# Tuning a nanobody against MraZ

The target is the bacterial transcriptional regulator MraZ: MKFSGEYNVSIDLKGRVSIPASFRDELGQIYKSEGLVVTRYKKGLVAYPPSRWKEICANVLAMSPGPNREANLRNRIAPAKECSFNAQGRIQLPQSLREHAGLDKDVVVIGMFEKIEIWSQKAHALIAAESELMLDEDAQGQADLGF

The starting nanobody, numbered sequentially rather than by an antibody scheme: QVQLQESGGGLVQPGGSLRLSCAASGFTSSDASMYWVRQAPEKGLEWVSTISLVLESTYYKDSVKGRFTVSRDNAKNTLYLQMNSLKPEDAAQYYCAKVTLPPVGGSLPSLLEKYRGQGTQVTVSS

Every structure and binding outcome here is computed, and nothing has been measured.

## Round 1: S33K and T100W

The binder's S33, in CDR1, hydrogen-bonds to and rests against target E130, while T100 in CDR3 only grazes target A129. With S33K and T100W, the predicted complex seems far more loosely bound. No reliable pose emerges. Losing the serine hydroxyl could be responsible, but so could the bulky tryptophan, and the starting design remains the baseline.

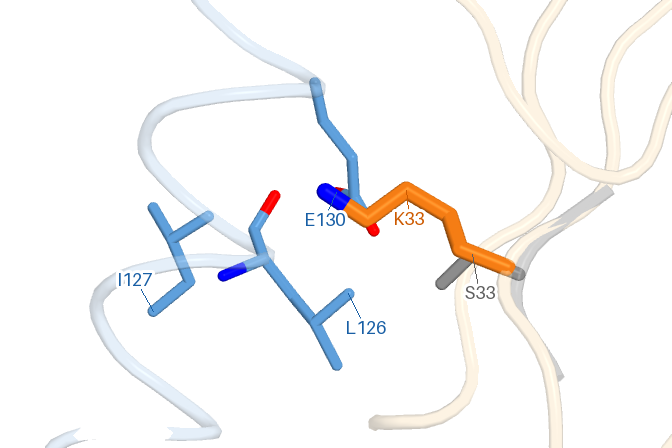
S33K beside target L126, I127 and E130, with the old side chain gray, the new one orange and target residues blue. Each close-up shows one of several predicted models, with close polar atoms joined by dashes; some don't hold up in repeat predictions, and the text doesn't count them.

## Round 2: S52Y and L108K

S52 in CDR2 also hydrogen-bonds to target E130, and L108 in CDR3 lies against target A129. If we introduce S52Y and L108K, we see much looser predicted binding. The binder's placement becomes uncertain. Tyrosine may not fit where serine does, or lysine may spoil a nonpolar contact. Neither is kept.

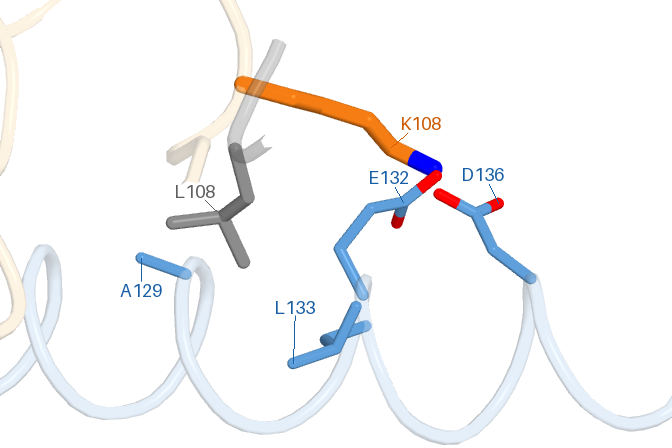
L108K with target A129, E132, L133 and D136.

## Round 3: S33H

Here only S33, a hydrogen-bond partner of target E130, changes. The CDR1 mutation S33H greatly weakens modelled binding to the target. There is no dependable pose to inspect. Histidine can form hydrogen bonds too, so the likely problem is fitting a ring into a space suited to serine.

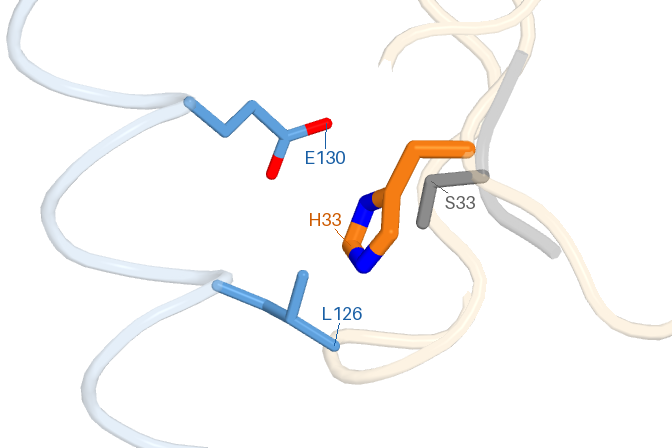
S33H next to target L126 and E130.

## Round 4: L55I

L55 in CDR2 makes a backbone hydrogen bond to target K42 and touches target I127. For L55I, predicted binding deteriorates relative to the baseline. The new contacts are uncertain, but the two residues are the same size, which points to shape: isoleucine branches closer to the backbone and may sit awkwardly here.

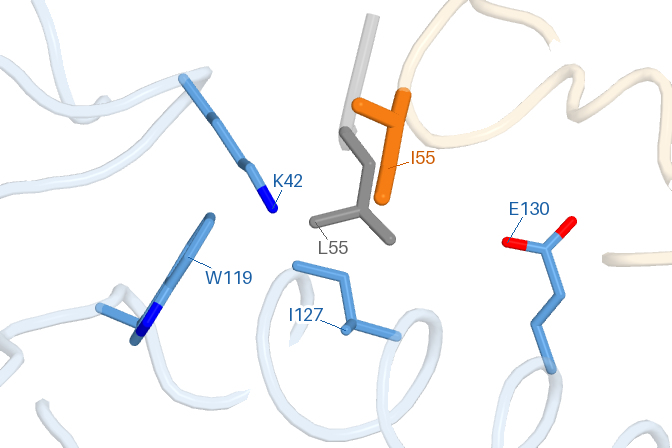
L55I among target K42, W119, I127 and E130.

## Round 5: E56W

E56 in CDR2 lies against the target's loop residues K42 and K43, forming a salt bridge with the latter. With E56W, the modelled complex seems about as tightly bound.

Tryptophan gives up the salt bridge but still touches both lysines. Elsewhere, binder Y35 gains a hydrogen bond to target E130 and binder P102 meets target K122, while binder V99 and L101 lose target E130 and A125, respectively. These exchanges may cancel out, and the baseline keeps E56.

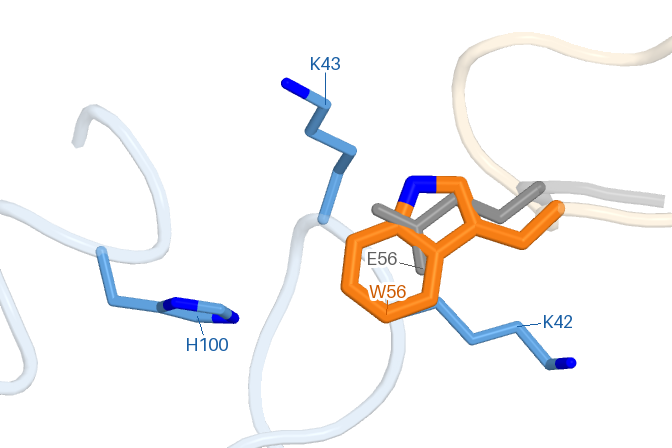
E56W with target K42, K43 and H100.

## Round 6: V99W

V99 in CDR3 sits against target E130. If we introduce V99W, the expected result is far looser binding. No convincing pose remains. A plausible explanation is that the large indole crowds the binder residues gathered around that glutamate.

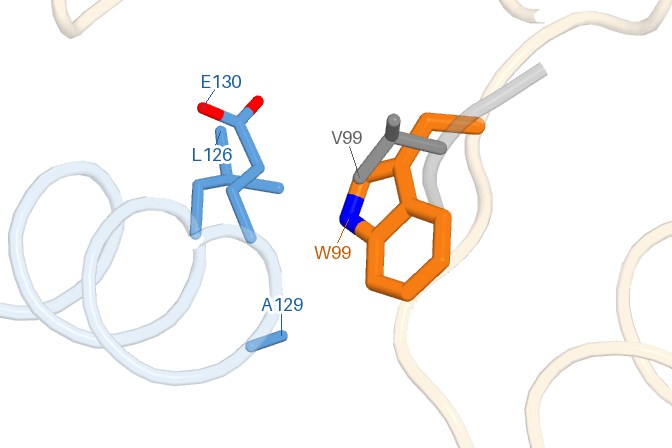
V99W near target L126, A129 and E130.

## Round 7: L55F and L101I

Binder L55 contacts target K42 and I127, and L101 in CDR3 leans on target A125 and L126. Together, L55F and L101I weaken predicted binding to the target. The pose is unreliable. Both positions stay hydrophobic, so shape probably matters, though neither mutation can be singled out.

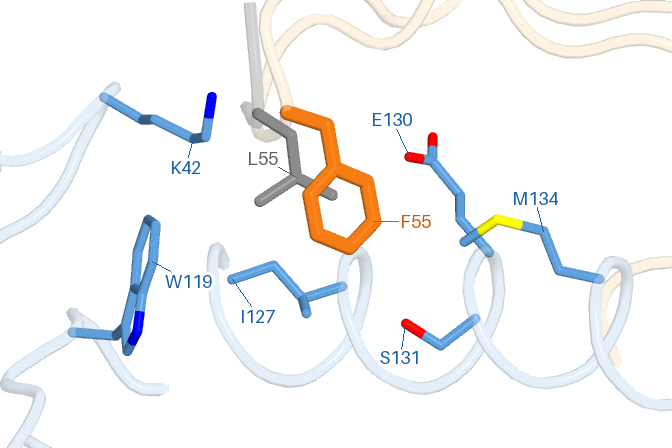
L55F among target residues including K42, W119, I127 and M134.

## Round 8: L53D

L53 in CDR2 rests against target K43. For L53D, computed binding deteriorates sharply from the baseline. The binder has no well-defined placement. Although aspartate complements lysine's charge, lysine also has a long hydrocarbon stem, which may be better served by a larger, less polar neighbor.

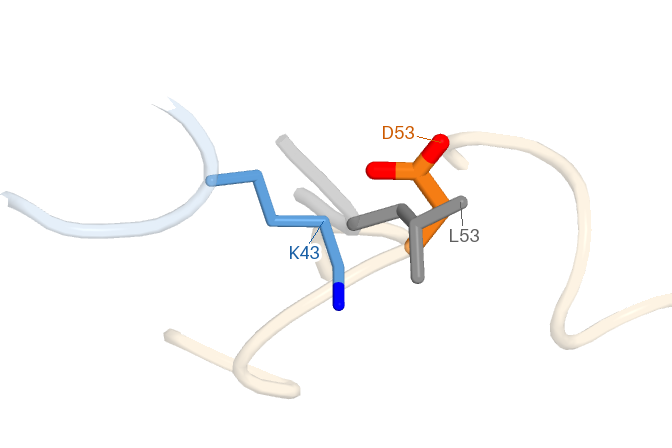
L53D beside target K43.

## Round 9: L53Y and P102E

Binder L53 touches target K43, whereas P102 in CDR3 has no consistent target contact. With L53Y and P102E, the predicted complex seems more tightly bound, and this becomes the baseline.

Y53 keeps the contact with target K43, and E102 just brushes target K122. Binder Y35 gains a hydrogen bond to target E130, and binder K61 reaches target E137. Meanwhile, binder W47, V54 and V99 lose target M134, W119 and E130, respectively. An aromatic face along one lysine or a negative charge near the other could help, but their effects cannot be separated.

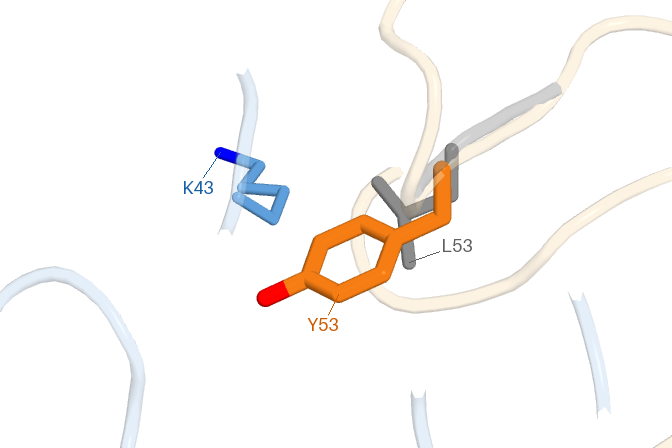
L53Y beside target K43.

## Round 10: E102D and L108W

Binder E102 skims target K122, and binder L108 now covers target A129, E130 and L133. If we introduce E102D and L108W, we see far looser modelled binding. No trustworthy pose results. Crowding of the target helix by tryptophan is plausible, although the shorter acid may contribute. Both mutations are dropped.

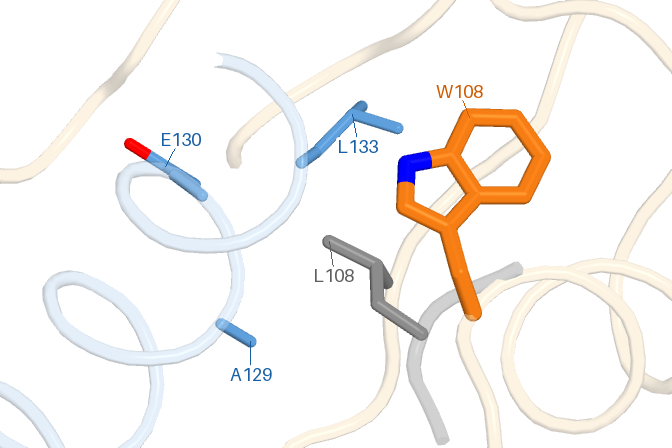
L108W with target A129, E130 and L133.

## Round 11: S33I and P109V

Binder S33 hydrogen-bonds to target E130, while P109 in CDR3 has no regular partner on MraZ. The pair S33I and P109V greatly weakens predicted binding. The new contacts cannot be read reliably. Valine may play a part, but lysine, histidine and isoleucine at binder position 33 all accompany large losses, suggesting a need for serine's compact hydroxyl.

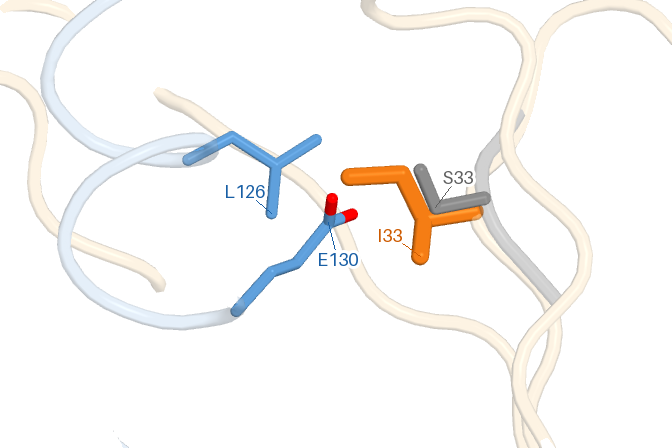
S33I near target L126 and E130.

## Round 12: Y35N and E56D

Y35 in CDR1 hydrogen-bonds to target E130, and binder E56 touches target K42 and salt-bridges to K43. For Y35N with E56D, predicted binding falls far below the baseline. The pose is unresolved. Both replacements are polar but shorter, so either might fail to reach its partner.

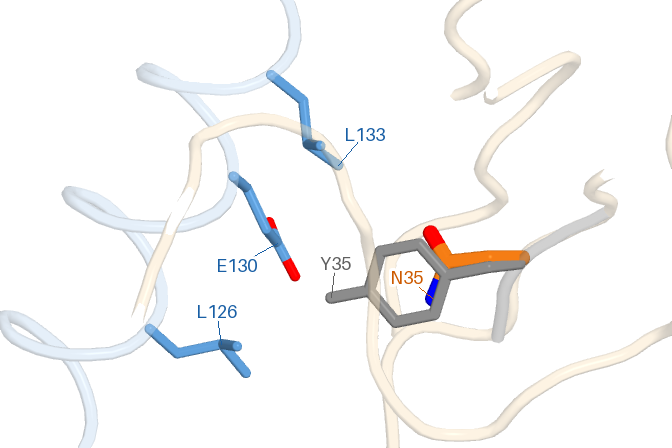
Y35N with target L126, E130 and L133.

## Round 13: P109M

Binder P109 makes no lasting contact with the target. With P109M, the computed complex seems more tightly bound, so the mutation joins the baseline. M109 now rests against target L133. Its flexible, nonpolar side chain probably extends the hydrophobic patch beside binder L108, though removing proline could also relax the loop.

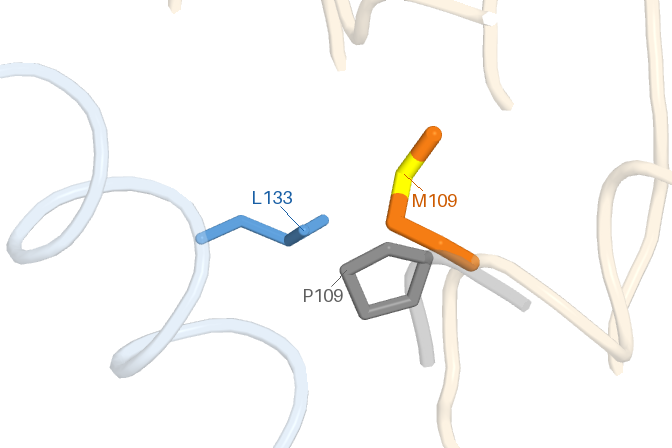
P109M beside target L133.

## Round 14: Y35W

Binder Y35 both presses against and hydrogen-bonds to target E130. If we introduce Y35W, we can expect much looser binding.

W35 touches target E130 and L133 but makes no hydrogen bond to the glutamate. Binder L108 also loses target E130, and binder M109 loses target L133. The larger ring seems to sacrifice a useful hydroxyl while displacing its neighbors, and Y35 stays.

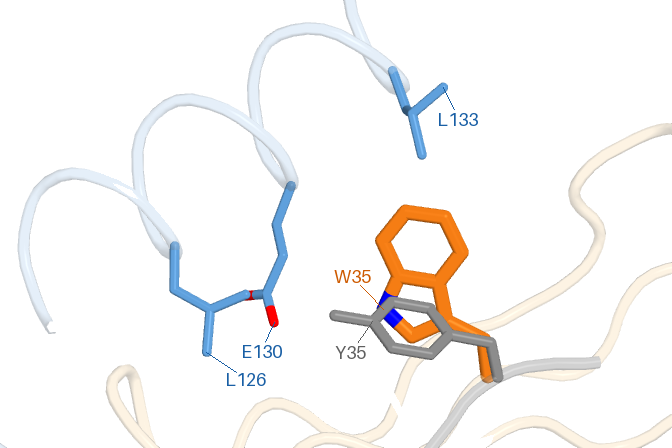
Y35W with target L126, E130 and L133.

## Round 15: L108A

Binder L108 spans target A129, E130 and L133. The CDR3 mutation L108A strongly weakens computed binding to the target.

Alanine still touches target A129 and L133 but misses E130. Binder M109 also leaves target L133, which binder Y35 picks up. Leucine's bulk apparently fills this space and helps position the adjacent methionine.

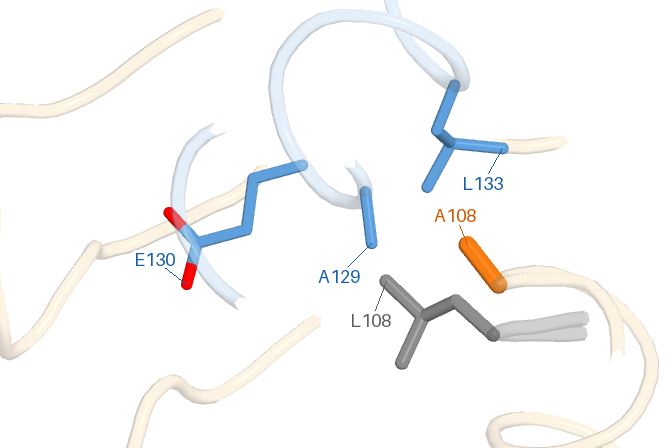
L108A facing target A129, E130 and L133.

## Round 16: Y53W and E56S

Binder Y53 and E56 both contact target K43, with E56 supplying the salt bridge and also touching target K42. For Y53W with E56S, modelled binding deteriorates relative to the baseline.

W53 still lies against target K43, but S56 hardly reaches it, and contact with target W119 passes from binder L55 to V54. Since E56W is tolerated without a salt bridge, lost packing is a likelier explanation than lost charge alone. W53 may share responsibility.

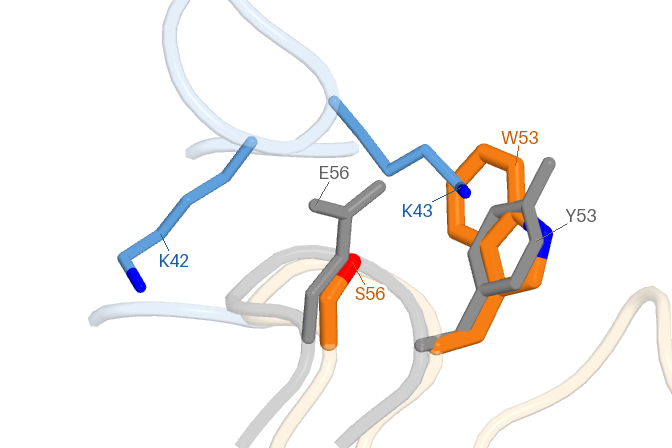
E56S and Y53W beside target K42 and K43.

## Round 17: P103E

P103 in CDR3 has no persistent target contact. With P103E, the predicted complex seems more tightly bound, and the mutation is kept.

E103 has no stable partner either, so direct contacts do not explain the gain. However, binder V104 now meets target A125 and L126, and binder V54 regains target W119. Replacing proline may let CDR3 settle against the helix.

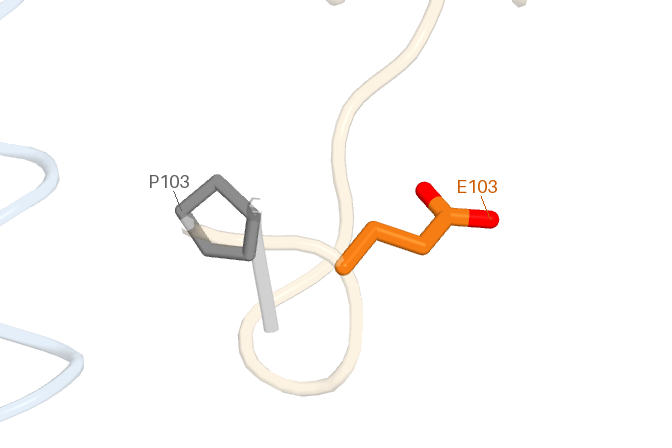
P103E, with no target residue close enough to be drawn.

## What MraZ wants from a binder

The best design overall carries L53Y, P102E, P103E and P109M, and is predicted to bind far better than the start: QVQLQESGGGLVQPGGSLRLSCAASGFTSSDASMYWVRQAPEKGLEWVSTISYVLESTYYKDSVKGRFTVSRDNAKNTLYLQMNSLKPEDAAQYYCAKVTLEEVGGSLMSLLEKYRGQGTQVTVSS

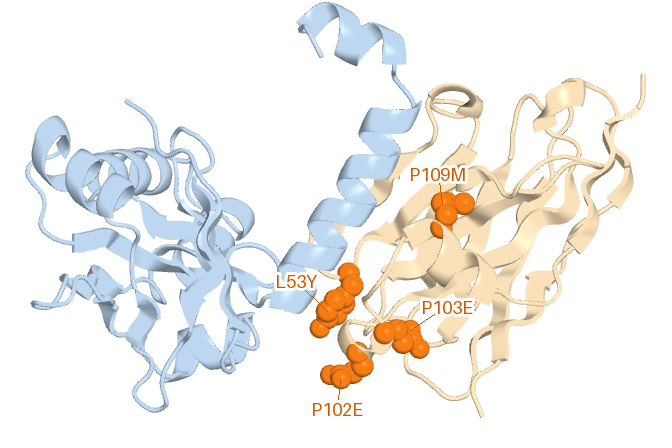
The whole final complex, with the target pale blue, the binder pale orange and side chains that differ from the start as orange spheres.

The predictions favor three binder hydroxyls around target E130, from S33, Y35 and S52. Along the same helix they favor nonpolar cover: binder L101 and V104 around target L126, binder W47, L108 and M109 on target L133, and binder Y59 on target M134. Binder K61 adds a salt bridge to target E137.

At the target's K42 and K43 loop, binder V54 and L55 provide backbone hydrogen bonds while also contacting target I127. The favored neighbors for these lysines have enough surface to lie along them, such as tyrosine at binder position 53 and glutamate or tryptophan at 56. In CDR3, glutamate at 103 and methionine at 109 are preferred over proline.

The predictions argue against enlarging binder S33, Y35 or V99, putting a short acid at 53, or trimming L108. Even a conservative swap such as L55I carries a predicted cost, so side-chain shape deserves as much attention as chemistry.